# Side-chain swaps in a minibinder against a Ruminococcus nitroreductase family protein

The target was a nitroreductase family protein from Ruminococcus.

Target sequence: MILHNATVDTILERRSVRSYAPQQITPDELETILEAGRSAPSGMNQQSAIAVAVQSKAELAQLAELAKAAAHQDHNPFYDAPTVILVFAKMTNLAPMEDGCTAIENMLLAAKSLGIGTCWIYAVNALFASDAGVAWQDAHGIGKEYAIVGSLAAGYPAGAEPQPKEHHAFYKCI

Starting binder sequence: MREFKRATAGMSLEDKVSVMHEAARQADAYVEAGDRKMTRAYQARFQYLVRKNRSRPDFAKIYFSQ

Predicted complex (target, then binder):
Amino acid sequence: MILHNATVDTILERRSVRSYAPQQITPDELETILEAGRSAPSGMNQQSAIAVAVQSKAELAQLAELAKAAAHQDHNPFYDAPTVILVFAKMTNLAPMEDGCTAIENMLLAAKSLGIGTCWIYAVNALFASDAGVAWQDAHGIGKEYAIVGSLAAGYPAGAEPQPKEHHAFYKCI
Amino acid sequence: MREFKRATAGMSLEDKVSVMHEAARQADAYVEAGDRKMTRAYQARFQYLVRKNRSRPDFAKIYFSQ
Repeated sequence: MILHNATVDTILERRSVRSYAPQQITPDELETILEAGRSAPSGMNQQSAIAVAVQSKAELAQLAELAKAAAHQDHNPFYDAPTVILVFAKMTNLAPMEDGCTAIENMLLAAKSLGIGTCWIYAVNALFASDAGVAWQDAHGIGKEYAIVGSLAAGYPAGAEPQPKEHHAFYKCI
Repeated sequence: MREFKRATAGMSLEDKVSVMHEAARQADAYVEAGDRKMTRAYQARFQYLVRKNRSRPDFAKIYFSQ
């Protein structure tokens, strides 16, 4: 029998949201999401990850065009979300990618608990491997010791709730 | 990177960890110099040695003792 509380329900119900209202999330909601990412466990407590929140419409439009070009996509890879959070990690720590992914998952769950939709966006990995992405990183003062891990689009959901997905068998108890 | 892999393959774990710390110092120096290519090169050396050795007994103890 699956036991339920607010935390378990948040984890089990979180789905990727790919349609967003234009209204921006509040500063307190953004801060809460970022704090959840900051609080994620890390390899040997090195805390390799940093988050860069992008909420300017002009910056988001530019970022979307650069990511479209780098990933060879026709659509805004961020689904026109009013907030994008980029996660980078320090590459001379022991578990940078793991720390970044753990921080992203915490932020997805915190957002869900606040009624905020999110989607993990991989197009940024192509972007930040390209010359355009490197230039963007430099122009925004994100130091060269940091490499991209991933990102999330965030905003209030606008449309039908995502359908439940069937999941593969995951575990065996010994 | 091929030559780095060969040069480090026969080293003890202590020597590999020493090379890791040196690679991190070099990456930091190139961050300060503004040289992204060399920064990434030494970051890659560091991460290669992490991936090859992090499962070995005493890796973390040796890493943090140096």

Every structure and binding outcome described here came from computation, not from experiment.

## Helix 3 and its neighbours

Incorporating arginine in place of Val50, in the binder's helix 3, was predicted to reduce affinity relative to the starting design, which served as the baseline. The swap traded a compact hydrophobic side chain for a long, charged one. Neither version could be placed reliably on the target, so no contacts explained the loss, and Val50 stayed.

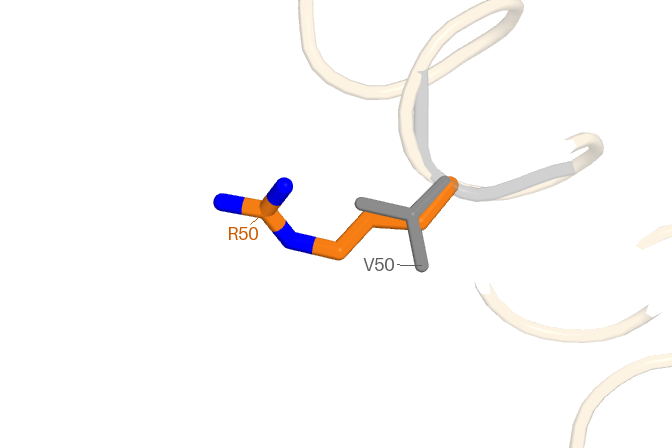
Arginine (orange) in place of binder Val50 (gray), with the old binder laid onto the new pose and no target residue (blue in other close-ups) near enough to draw. Throughout, dashed lines are the polar contacts of just the one model drawn; the text counts only contacts that most of the models share.

Predicted binding, given arginine in place of Gln43 in the same helix, dropped. Arginine added length and positive charge, but the binder's position remained too uncertain to show why that mattered. The baseline kept its glutamine.

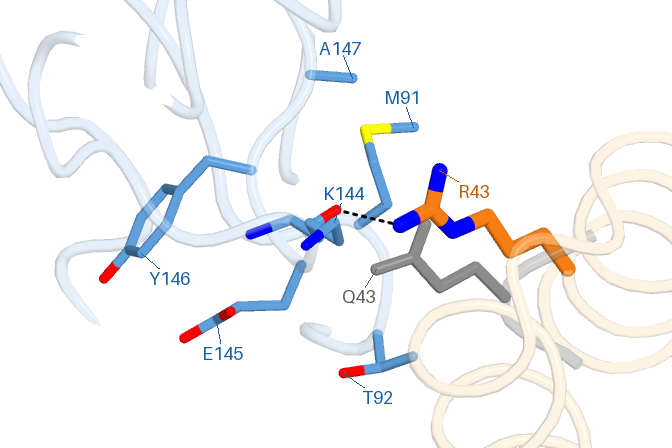
Arginine in place of binder Gln43, with target Met91, Thr92 and Lys144 through Ala147.

Adding tryptophan in place of Gly34, in the binder loop before helix 3, made computed binding weaker, and the swap was discarded. There were again no dependable contacts to compare. Glycine allows backbone angles that other residues resist, so the loop may have been strained.

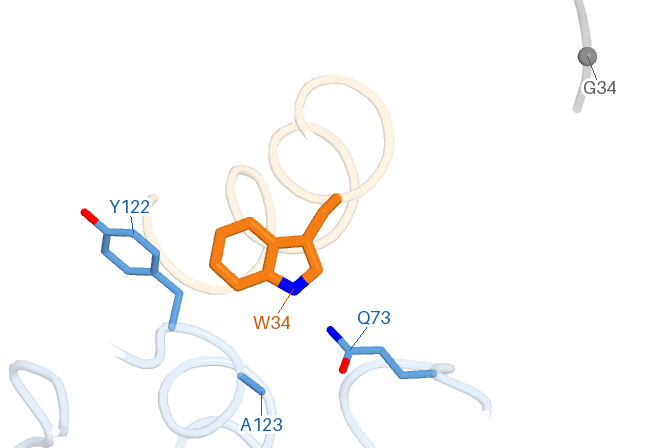
Tryptophan in place of binder Gly34, with the old binder laid onto the new pose and target Gln73, Tyr122 and Ala123 drawn.

## Helices 2 and 4

Where isoleucine stood in place of Met20, in the binder's helix 2, predicted affinity was roughly preserved. One hydrophobic side chain replaced another of similar size, and the binder still had no well-defined position. The baseline did not change.

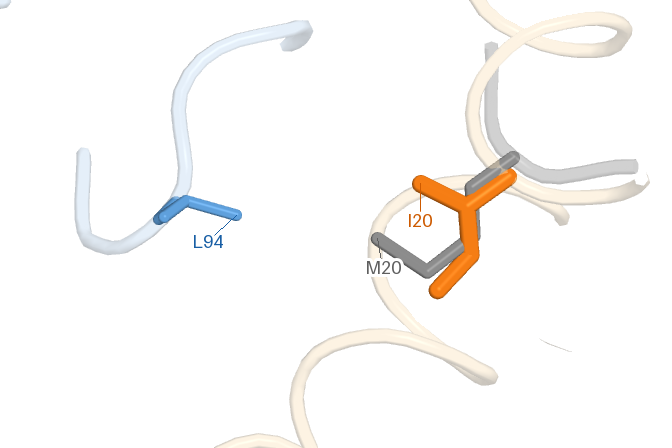
Isoleucine in place of binder Met20, with target Leu94.

Introducing valine in place of Tyr63, in the binder's helix 4, brought a decline in modelled binding. The swap removed a broad aromatic ring, though without a reliable complex no lost contact could be identified. Tyr63 was retained.

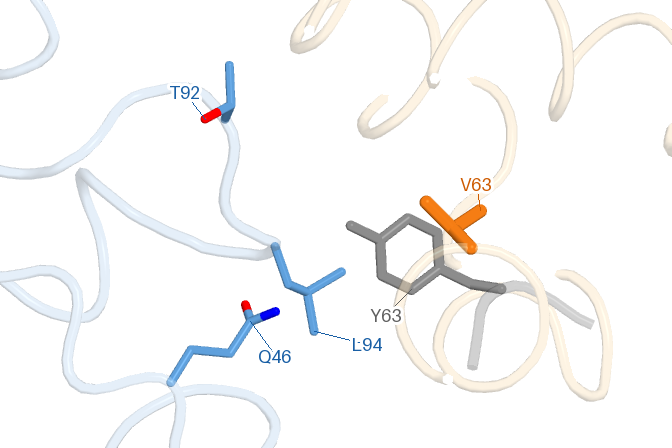
Valine in place of binder Tyr63, with target Gln46, Thr92 and Leu94.

## The start of helix 3 and the face of helix 4

Incorporating tryptophan in place of Arg36, at the start of the binder's helix 3, was predicted to boost affinity. The binder now settled into a definite position. Trp36 rested against target Val134, Gln137 and Asp138, all in a helix, and against target Lys144 in a loop. It also formed a hydrogen bond to that aspartate. Tryptophan offers both a large flat surface and a hydrogen-bond donor, which probably suited this partly hydrophobic, partly polar patch. This variant became the baseline.

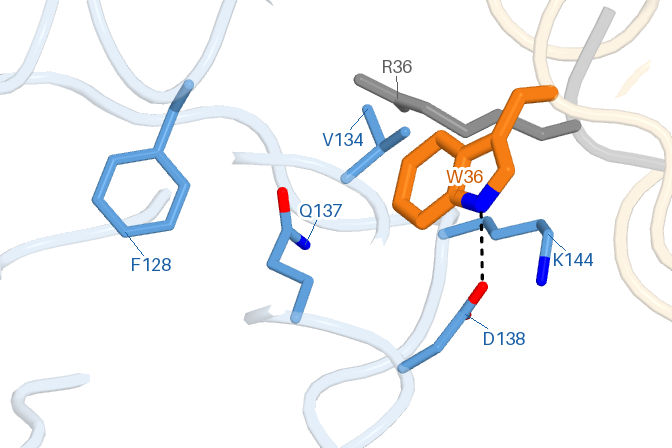
Tryptophan in place of binder Arg36, with target Phe128, Val134, Gln137, Asp138 and Lys144.

Modelled binding, given glutamate in place of the binder's Tyr63, dropped sharply. In the baseline, the tyrosine lay against Leu94 in a target loop, whereas the variant could no longer be placed with confidence. A carboxylate is costly to strip of water and was probably a poor partner for leucine. The swap was rejected.

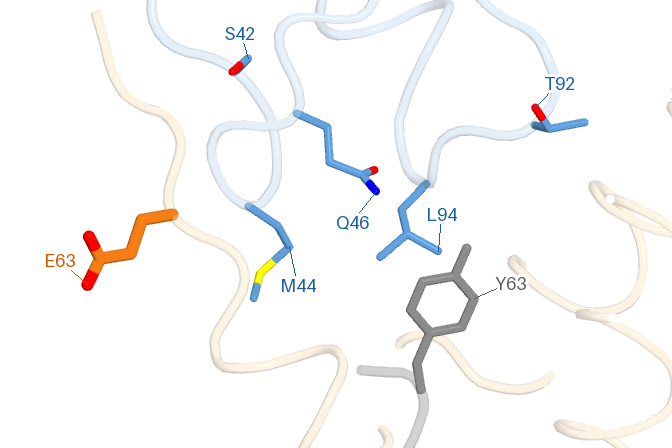
Glutamate in place of binder Tyr63, laid onto the baseline's pose, with target Ser42, Met44, Gln46, Thr92 and Leu94.

Adding serine in place of Asp35, in the binder loop just before Trp36, made predicted binding tighter. Both the old and new residues only grazed target Lys144. Elsewhere, binder Phe46 gained contact with target Leu94, while binder Arg54 lost its hydrogen bond to that leucine's backbone. The local contacts did not explain the gain, although the smaller, neutral residue may have let helix 3 sit differently. Ser35 joined Trp36 in the baseline.

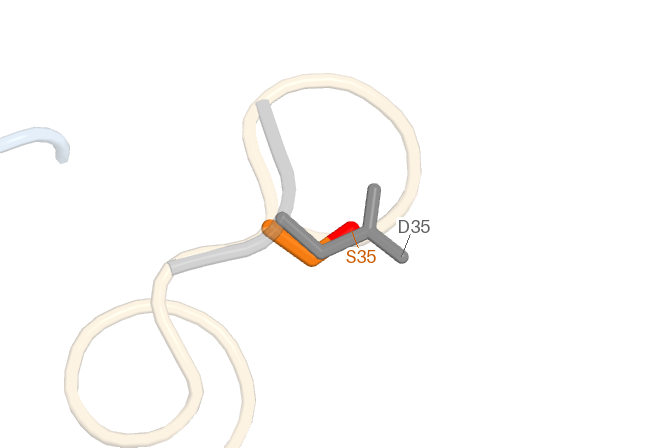
Serine in place of binder Asp35, with no target residue near enough to draw.

## The middle of helix 3 and the outer helices

Where proline stood in place of Gln47, in the binder's helix 3, predicted affinity fell steeply. The glutamine had hydrogen-bonded to the backbone of target Met91 and Asn93 and leaned on target Pro96. With proline, no reliable complex emerged. Proline cannot donate those bonds and also tends to break helices, so either effect could have been responsible. Gln47 stayed.

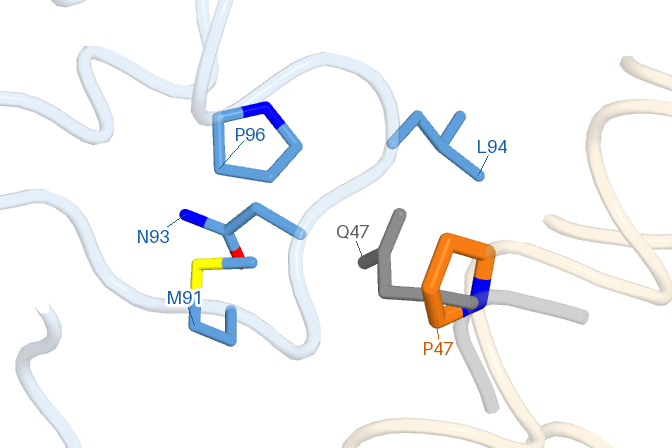
Proline in place of binder Gln47, with target Met91, Asn93, Leu94 and Pro96.

Introducing arginine in place of Glu3, in the binder's helix 1, produced no real shift in computed binding. Neither residue made lasting contact with the target, which probably explained why even a charge reversal was tolerated. The swap was not carried forward.

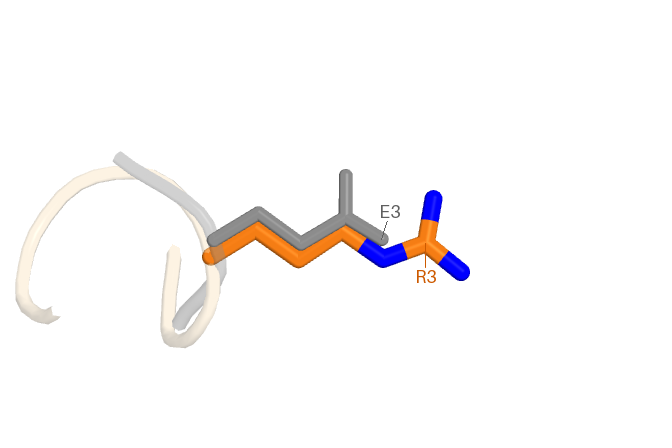
Arginine in place of binder Glu3, with no target residue within drawing range.

Incorporating valine in place of the binder's Tyr63, this time with Ser35 and Trp36 present, was predicted to reduce affinity greatly. The tyrosine had contacted target Leu94, and without it the binder's placement became uncertain. Since hydrophobic valine fared badly, as charged glutamate had, the position seemed to need the reach and breadth of a ring. The baseline kept Tyr63.

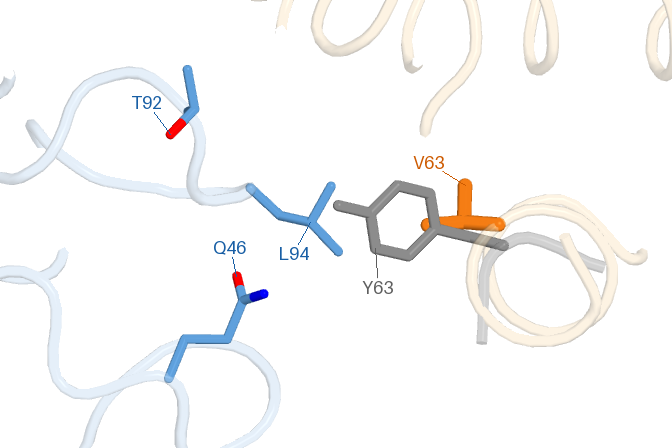
Valine in place of binder Tyr63, shown with target Gln46, Thr92 and Leu94.

## Contacts along helices 2, 3 and 4

Predicted binding, given leucine in place of Ala24 in the binder's helix 2, dropped a long way. Both residues touched target Thr92, but other contacts changed. Binder Val31 came away from target Lys144 and Glu145, and binder Gln43 lost a hydrogen bond to the latter's backbone. Binder Arg54 regained its bond to target Leu94, which did not offset the damage. The larger leucine plausibly acted as a wedge, and Ala24 was kept.

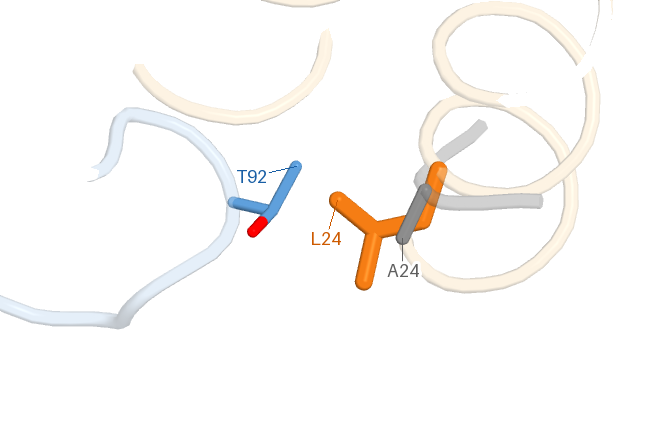
Leucine in place of binder Ala24, with target Thr92.

Adding arginine back in place of the binder's Trp36 made modelled binding much weaker. Arginine still reached target Val134, but lost the contacts with target Gln137, Asp138 and Lys144, including the hydrogen bond. Binder Gln43 also lost its bond to the backbone of target Lys144. Although arginine can pair with aspartate, no such salt bridge appeared, suggesting that this patch rewarded ring surface more than opposite charge. Trp36 remained.

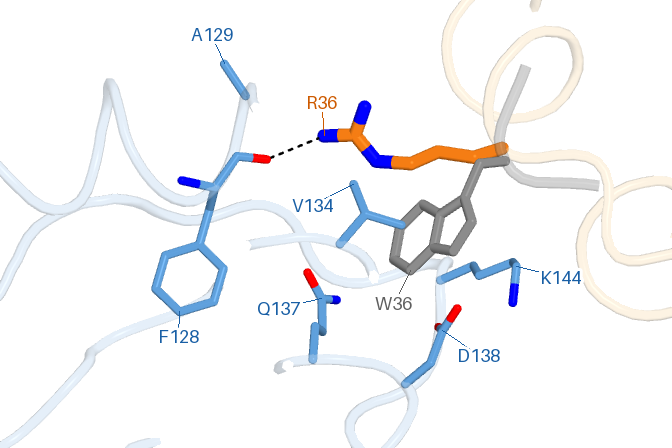
Arginine in place of binder Trp36, with target residues including Val134, Gln137, Asp138 and Lys144.

Where methionine stood in place of Phe59, in the binder's helix 4, computed affinity plunged. Like Tyr63, the phenylalanine had pressed against target Leu94, and the variant had no dependable position on the target. Methionine is hydrophobic too, but its flexible chain may have been a poor substitute for a rigid ring, either at the interface or within the binder's fold. The swap was set aside.

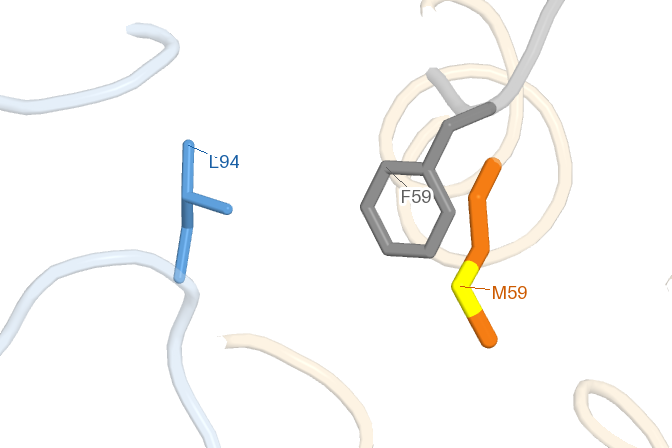
Methionine in place of binder Phe59, with target Leu94.

## Around the ends of helix 3

Introducing alanine in place of the binder's Val50 gave an improvement in predicted binding. Valine had sat against target Leu94, whereas alanine only brushed it, and binder Arg54 recovered its hydrogen bond to that leucine's backbone. The smaller side chain may have given the target loop room to settle, consistent with the earlier setback from a long arginine here. The recovered bond was no guarantee by itself, having also appeared with leucine at binder position 24. Ala50 entered the baseline.

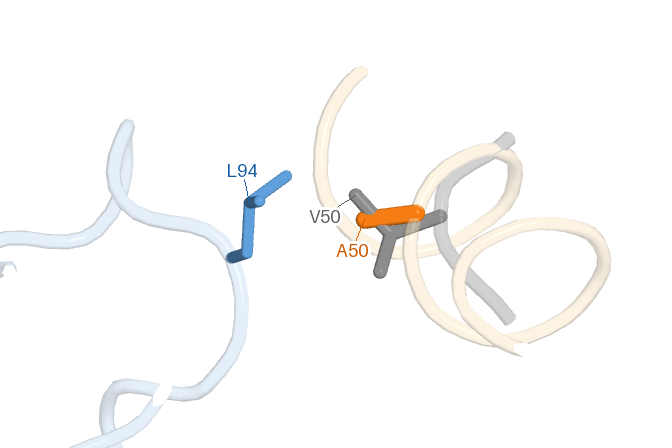
Alanine in place of binder Val50, with target Leu94.

Incorporating glutamine in place of the binder's Gly34 was predicted to reduce affinity severely. Glycine had made only glancing contact with target Lys144, yet the variant could not be reliably positioned. Because tryptophan had also hurt here, a need for glycine's backbone freedom seemed likelier than a lost contact. Gly34 stayed.

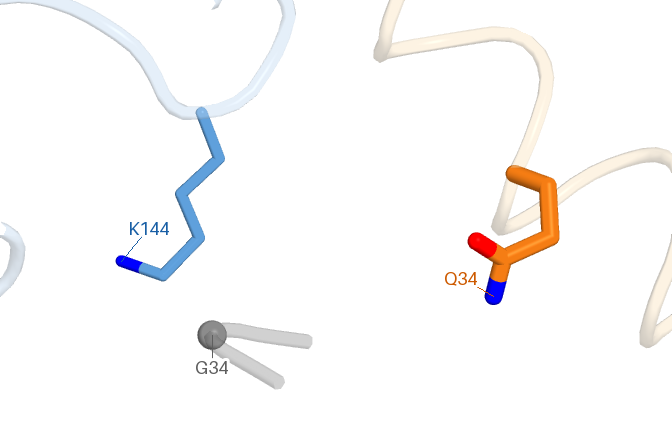
Glutamine in place of binder Gly34, laid onto the baseline's pose, with target Lys144.

## The whole interface

The best design carried serine in place of Asp35, tryptophan in place of Arg36 and alanine in place of Val50. It was predicted to bind far better than the starting design, with a confidently modelled interface.

Final binder sequence: MREFKRATAGMSLEDKVSVMHEAARQADAYVEAGSWKMTRAYQARFQYLARKNRSRPDFAKIYFSQ

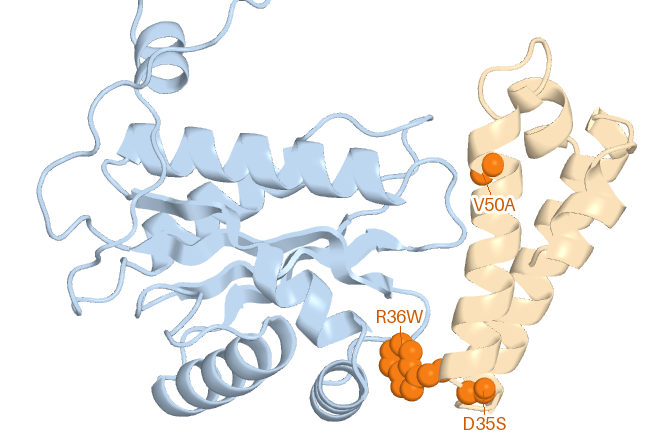
The final complex, with the target pale blue, the binder pale orange and side chains that differ from the start as orange spheres.

The predictions favored aromatic side chains at two target patches. One, formed by target Val134, Gln137, Asp138 and Lys144, preferred tryptophan at binder position 36. The other centred on target Leu94, which was surrounded by binder Phe46, Phe59, Tyr63 and Phe64. Of those four rings, only Phe59 and Tyr63 were swapped, and neither tolerated the replacements tried.

Polar side chains along the binder gripped the target's backbone in the model. Binder Arg40 bonded to target Lys144 and Tyr146, binder Gln43 to target Lys144, and binder Gln47 to target Met91 and Asn93. Binder Arg54 bonded to target Leu94 and formed a salt bridge with target Glu98.

The predictions also favored small residues at several binder positions: alanine at 24 and 50, glycine at 34 and serine at 35. They argued against adding bulk at those sites, putting proline at 47 or arginine at 43, and trading the interface rings for charged, shorter or more flexible side chains.